How can a small protein grip a surface where oily and aromatic side chains lie among charges of both signs? It has to cover the nonpolar patches while giving nearby polar groups suitable partners. The target here is a RinA family phage transcriptional regulator from Anaerofustis stercorihominis, possibly a single domain of it.

Target sequence: MAGYKHVEAMLYDYPLRKKQIEINRLKIRELELRKTELGAVVYDGIKVETSNISNTTEKEAIELYQSKEVLNKKIEKDTLFCKRIETAMSTLGDTERLIVEGKYFEGMRDYEVYRRCGVSKSGYYRLKRGLIEKIGRIINE

The starting design is a helical minibinder of 94 residues: SLERSVDRFLRRLRAAIDAGDDEAAREAVRAMMLELRRRISDGGDPEQGRELLRALRGYADEDDDDDEDDDESRRKLERAVDRLERRMRRVLAR

Modelled complex:
Amino acid sequence: MAGYKHVEAMLYDYPLRKKQIEINRLKIRELELRKTELGAVVYDGIKVETSNISNTTEKEAIELYQSKEVLNKKIEKDTLFCKRIETAMSTLGDTERLIVEGKYFEGMRDYEVYRRCGVSKSGYYRLKRGLIEKIGRIINE
Amino acid sequence: SLERSVDRFLRRLRAAIDAGDDEAAREAVRAMMLELRRRISDGGDPEQGRELLRALRGYADEDDDDDEDDDESRRKLERAVDRLERRMRRVLAR
């Protein structure tokens, strides 16, 4: 089961995974543009080169399909990861949400966060411990 | 190379701290974390990448007391970066 430090690592990962999803979606769009270009080559159908072009184009199409499948699998894993975090965050009050956003998504130091939230130092650490435990129960379920 | 990326990151982080630019320091850390996540996803040495991410999270989690003066806070940050560099170098040396 995920412990306290593991939940913190997941929260630090969330914005990284959101960005990775964007990057991988762009890579898929780039591969789709290559697939369109491959289709145009096959459609042109030069007789002298038809068999050589078809074999090379078929190999390239298979490689593009396999590359897209790898990227799609990565996107699916990252999307499910992010949805688990988002579901857990939907249970948080306003101050708890500000703590997660400042500390883990923006990378602020603890003192910057509790100053921004308007809570005492000791209150902040109690709230942080509580929200991490709450999130851990939700994402581990 | 990953070692070159770490060198560039440490220079960027130290420059931000020297300038007192907290946002630039956070941006440097976030950028390095993203690069490590990408390398893990791309199937390189995922254990090394995870260890480096753990080091960065440890740096990000180091507490400061907001009651300290600015000189003491800066020295604590500088020591934290020294510890981070040593830990990252140790991971890279394997």

Every structure and binding outcome here is a prediction, with no measurement behind it. Each trial makes replacements in the binder and is compared with the template, the best design so far.

## Trial 1: A60I and D63V

What do two branched, nonpolar replacements do? Binder Ala60 rests on target Tyr12 and hydrogen-bonds through its backbone to Lys103, while binder Asp63 hydrogen-bonds to target Tyr125 near Asp110. The variant ranks far worse. The model cannot place it reliably; crowding or the lost aspartate could be responsible.

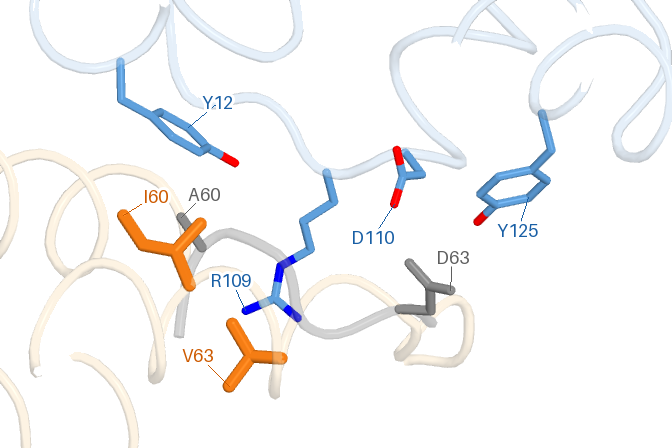
A60I and D63V near target Tyr12, Arg109, Asp110 and Tyr125, with old side chains gray, new ones orange and target residues blue. In every panel, a dashed line is a polar contact in that particular model; the text counts only contacts that most of the models share.

## Trial 2: D66P

Can proline stand in for binder Asp66, a loop residue that touches target Tyr111, hydrogen-bonds to Tyr114 and forms a salt bridge with Arg115? Computed binding goes up, and D66P joins the template. Proline keeps only the Tyr111 contact, and the binder shifts, bringing its Arg37 to target Pro15 and Phe105. A stiffer loop may outweigh the lost polar bonds.

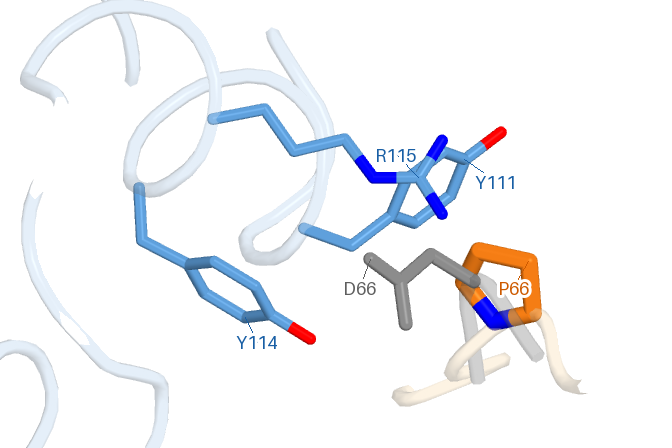
D66P beside target Tyr111, Tyr114 and Arg115.

## Trial 3: S41V and R50Q

What follows from removing a hydroxyl and a charge? Binder Ser41 lies against target Lys19, Gln20 and Ile23, hydrogen-bonding to the Gln20 backbone; binder Arg50 only grazes Leu16 and Gln20. The result is a poorer predicted binder. Gln50 remains peripheral, and Val41 keeps the packing but loses serine's hydrogen bonds, a possible cause.

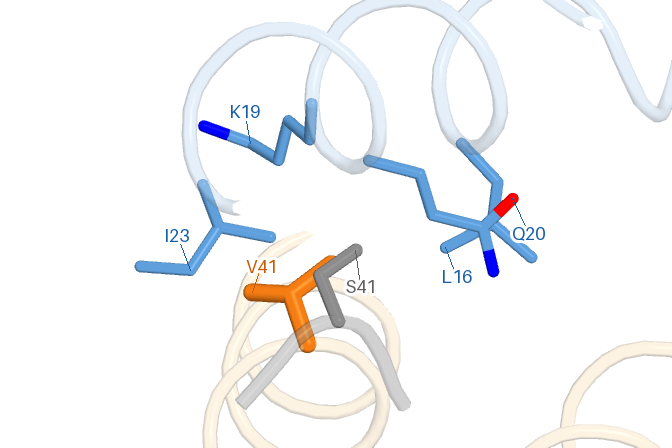
S41V with target Leu16, Lys19, Gln20 and Ile23.

## Trial 4: R37Q

Does glutamine suit position 37 of the binder's second helix, where arginine lies across target Pro15 and Leu16 and hydrogen-bonds to the Phe105 backbone? By the model, this variant is far less likely to bind. The binder moves, and Gln37 merely brushes Leu16 and Gln20, suggesting that arginine's reach or charge matters.

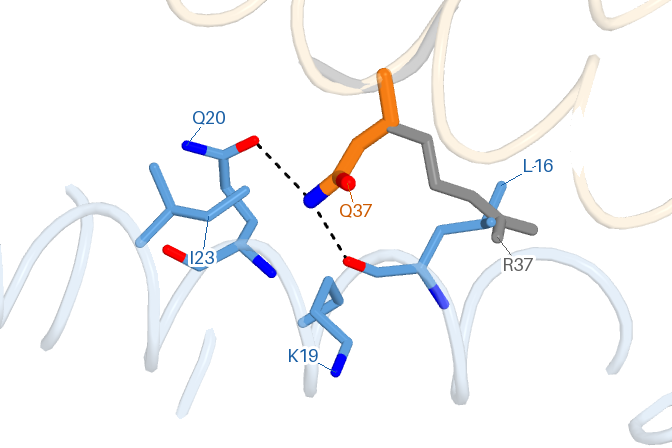
R37Q near target Leu16, Lys19, Gln20 and Ile23, with the old binder laid onto the new pose.

## Trial 5: R37V

How does valine fare in place of the same arginine, over target Pro15 and Leu16? Computed binding drops steeply. Val37 settles against Leu16 and Gln20 in a shifted pose, so nonpolar contact alone seems unable to substitute for a long, charged side chain.

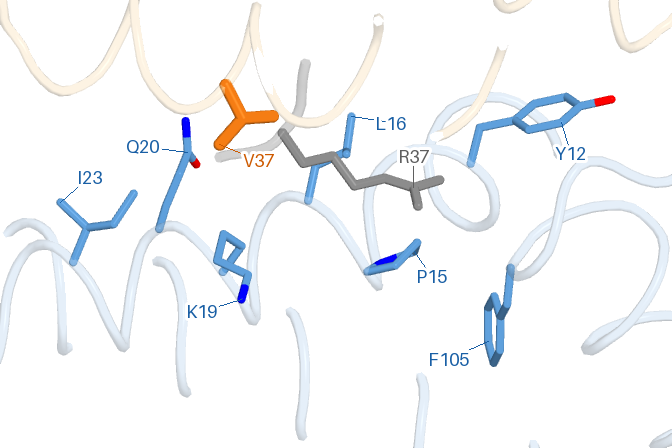
R37V with target Pro15, Leu16, Gln20 and Phe105.

## Trial 6: L53Q

Can binder Leu53, in only faint contact with target Leu16, become polar? The design ranks far worse. Gln53 touches Leu16 just as lightly, so its contacts do not explain the loss. The pose changes, and leucine may help hold the binder's helices together.

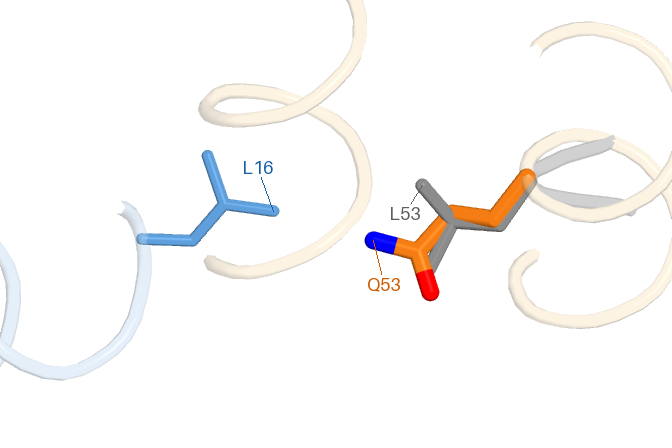
L53Q near target Leu16, with the old binder laid onto the new pose.

## Trial 7: R50Q

What does R50Q do alone, given that binder Arg50 skims target Leu16 and Gln20? The ranking is essentially unchanged, and the template stays. Gln50 has no lasting target contact, which points to S41V as the likely cost in trial 3. The pose also shifts, and binder Arg37 lets go of target Phe105, so that bond appears dispensable.

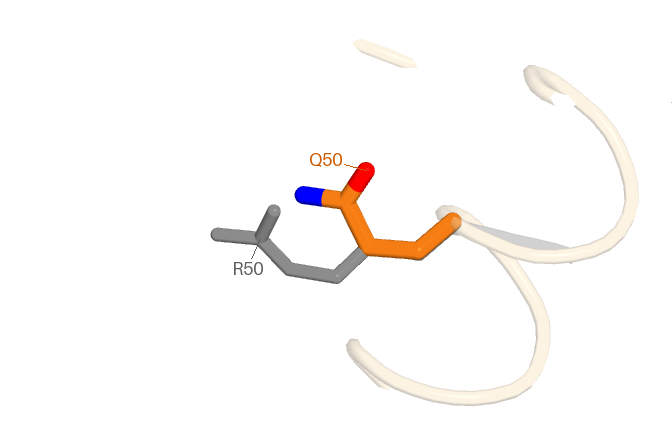
R50Q, with the old binder laid onto the new pose and no target residue close enough to draw.

## Trial 8: S41Q and R57E

What if binder Ser41, against target Lys19, Gln20 and Ile23, grows longer while binder Arg57, on target Tyr12, reverses its charge? This is a much poorer predicted binder. No dependable pose emerges. Glutamine may not fit, or glutamate may be repelled by the acidic residues around Tyr12.

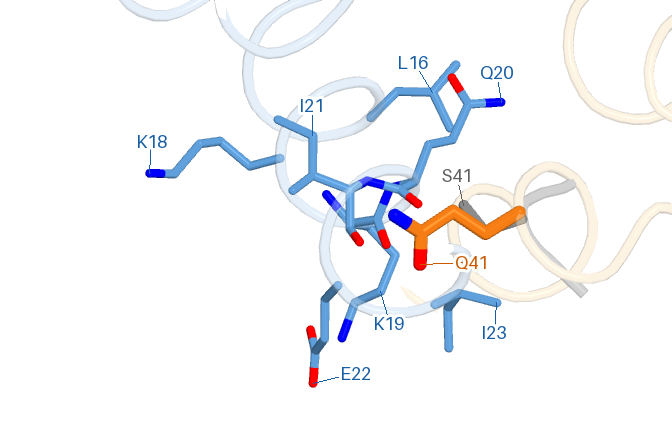
S41Q near target Lys19, Gln20 and Ile23, with the variant laid onto the earlier pose.

## Trial 9: V29A and L77N

How does the binder respond to losing nonpolar bulk at Val29, which grazes target Glu106 and Gly107, and Leu77, which leans on target Arg109? Computed binding goes down. In a shifted pose, Ala29 has no steady target contact and Asn77 hardly reaches Arg109. Either could weaken packing, at the interface or within the binder.

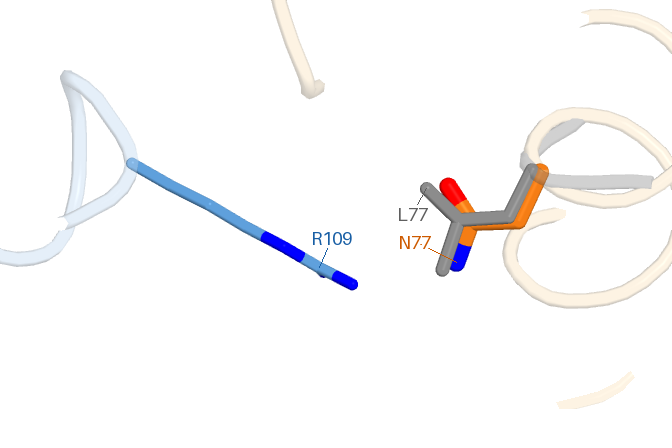
L77N near target Arg109, with the old binder laid onto the new pose.

## Trial 10: Y59F and P66D

What happens when binder Tyr59, which touches target Arg109 and bonds to it through the backbone, loses its hydroxyl, and binder Pro66, on target Tyr111, reverts to aspartate? The pair ranks worse. Phe59 loses hold of the target, while Asp66 regains its bonds to Tyr114 and Arg115. Given trial 2, losing proline is a plausible cause.

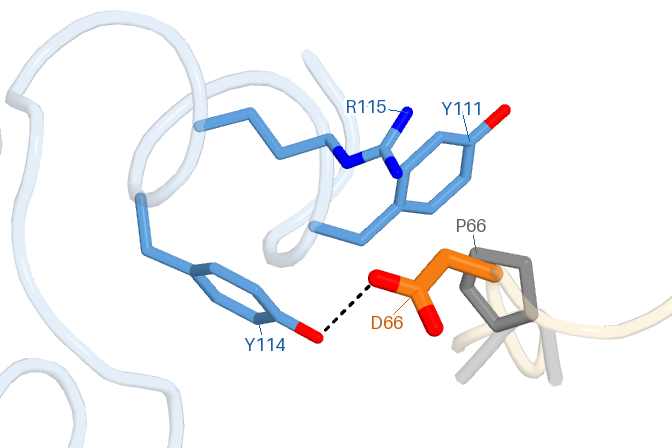
P66D beside target Tyr111, Tyr114 and Arg115.

## Trial 11: M33K and E62D

Can binder Met33, against target Gly107, take a charge while binder Glu62, whose backbone bonds to target Arg109, is shortened? The model finds binding much less likely. It gives no trustworthy pose. Burying lysine's charge could be costly, but the shorter loop residue may also contribute.

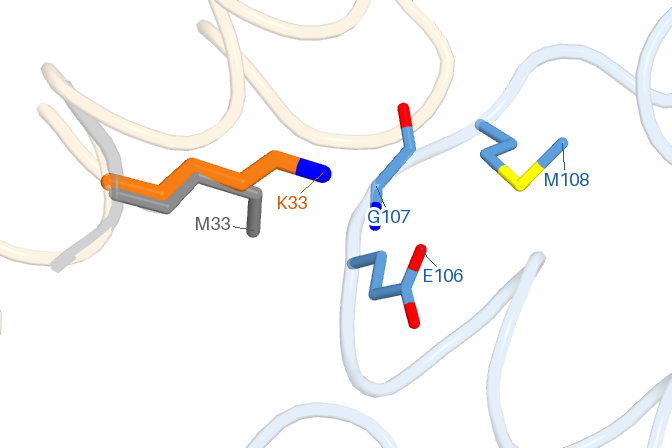
M33K near target Glu106, Gly107 and Met108, with the variant laid onto the earlier pose.

## Trial 12: D61N and L77R

What comes of removing a negative charge and adding a positive one? Binder Asp61 packs against and hydrogen-bonds to target Tyr12 and forms a salt bridge with Lys103; binder Leu77 rests on target Arg109. The variant is a better predicted binder, and both replacements enter the template.

The pose shifts, and Asn61 gives up the salt bridge but hydrogen-bonds to both Tyr12 and Glu8 of the target. An amide can donate a bond to glutamate, which aspartate would repel. Arg77 sits near the like-charged Arg109, making Asn61 the easier explanation, though neither is tested alone.

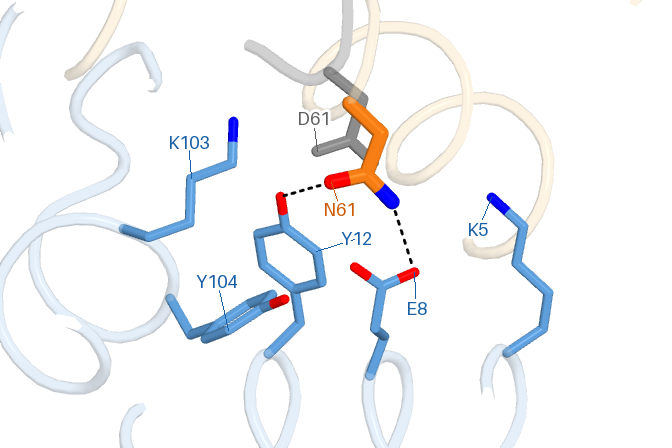
D61N among target Glu8, Tyr12 and Lys103.

## Trial 13: M33S and R38G

What is the effect of trimming binder Met33, now on target Leu16, and binder Arg38, on target Gln20 and Ile23 near Lys27? Computed binding holds about level, and neither replacement is kept. Ser33 still meets Leu16, while Gly38 scarcely touches Gln20. Relief of repulsion from Lys27 may offset the lost packing.

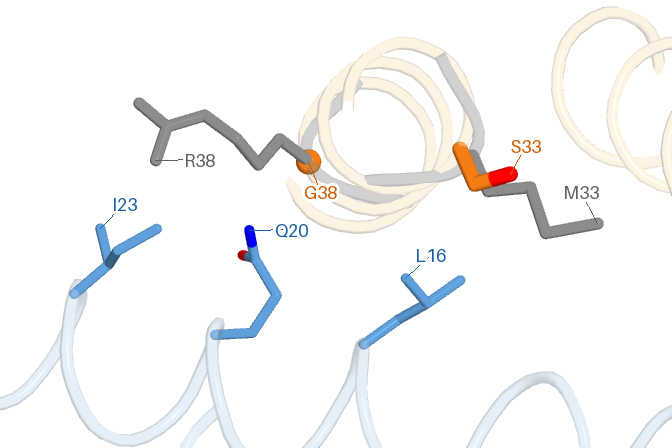
R38G and M33S with target Leu16, Gln20 and Ile23.

## Trial 14: D22E and R37K

Is keeping the charges enough? Binder Asp22 pairs with target Arg109 near Glu112, and binder Arg37 now pairs with target Asp13 while lying against Leu16 and Arg17. This design ranks worse. Glu22 loses its salt bridge; Lys37 keeps its own but loses the packing. Either loss could matter, as like charge does not guarantee like fit.

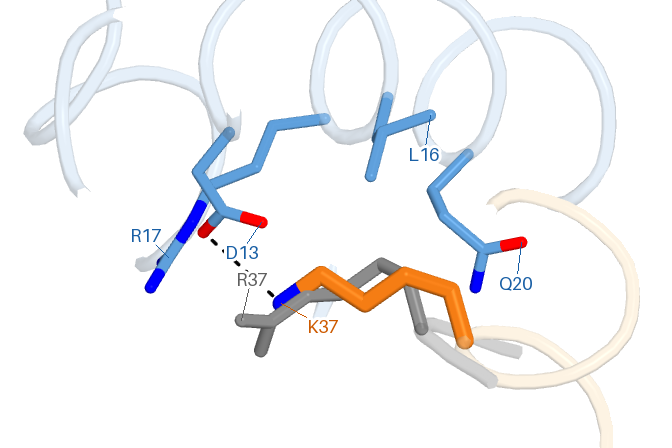
D22E's companion replacement R37K, with target Asp13, Leu16 and Arg17.

## Trial 15: R30F and S73R

What happens when binder Arg30, hydrogen-bonded to the backbone of target Glu106, turns aromatic, and binder Ser73, with no regular target contact, becomes arginine? The variant is more likely to bind, by the model, and becomes the template. Phe30 covers target Pro15 and Leu16, while Arg73 only brushes Tyr111. Burying that nonpolar patch is the probable gain, although the two replacements are not separated.

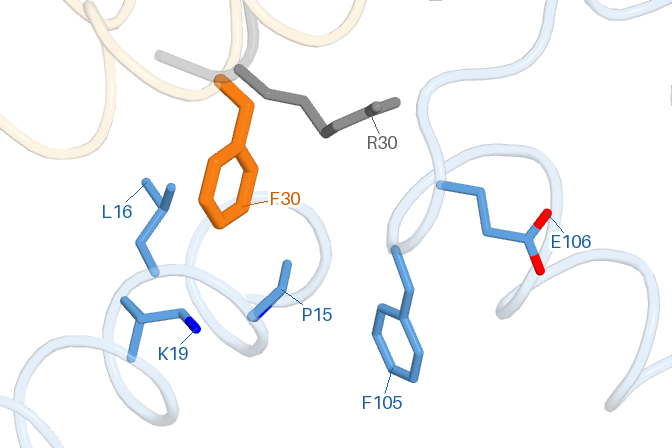
R30F with target Pro15, Leu16 and Glu106.

## Trial 16: Y59F and A60L

How do phenylalanine and leucine serve in place of binder Tyr59, backbone-bonded to target Arg109, and Ala60, which contacts target Tyr12 and Lys103? The ranking barely moves, so the template stands. Phe59 again loses target contact, but Leu60 preserves both of alanine's interactions. Position 60 apparently has some room, which makes bulk alone a doubtful explanation for trial 1.

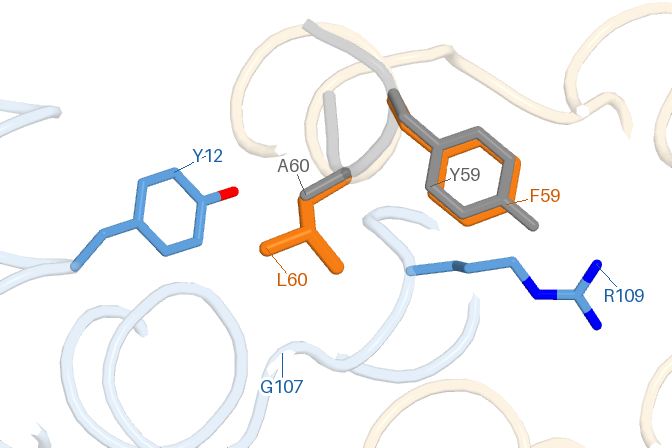
A60L and Y59F near target Tyr12, Gly107 and Arg109.

## The final design

The best design comes from trial 15 and carries R30F, D61N, D66P, S73R and L77R. It ranks far better than the start, with a confidently predicted interface.

Final sequence: SLERSVDRFLRRLRAAIDAGDDEAAREAVFAMMLELRRRISDGGDPEQGRELLRALRGYANEDDDPDEDDDERRRKRERAVDRLERRMRRVLAR

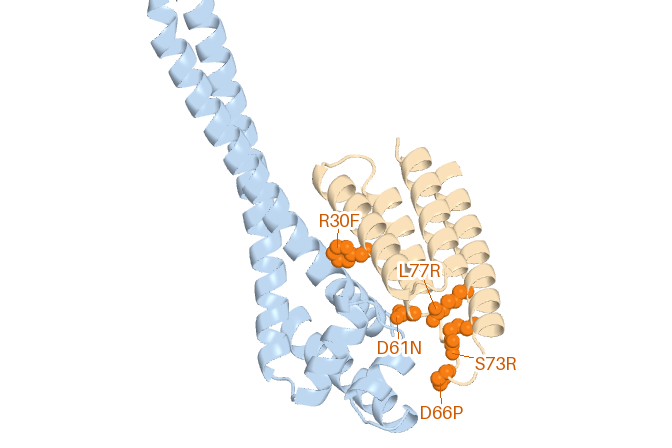
The final complex, with the target pale blue, the binder pale orange and side chains that differ from the start as orange spheres.

## What this target wants

The predictions favor nonpolar cover for target Pro15 and Leu16, supplied by binder Phe30 with Met33 and Leu34 alongside. They favor arginine at binder position 37, long enough to lie on Leu16 and pair with Asp13. Around target Tyr12, the preferred design has Arg57, Ala60 and a neutral Asn61 that also bonds to Glu8. The binder's loop does best with Pro66 against target Tyr111, while the backbone at binder positions 59 and 62 holds target Arg109.

In the binder, the predictions argue against glutamine or valine at 37, glutamine at 53 and probably valine at 41. Lysine at 33 or 37 and glutamate at 57 are also suspect, though each is tried only alongside another replacement.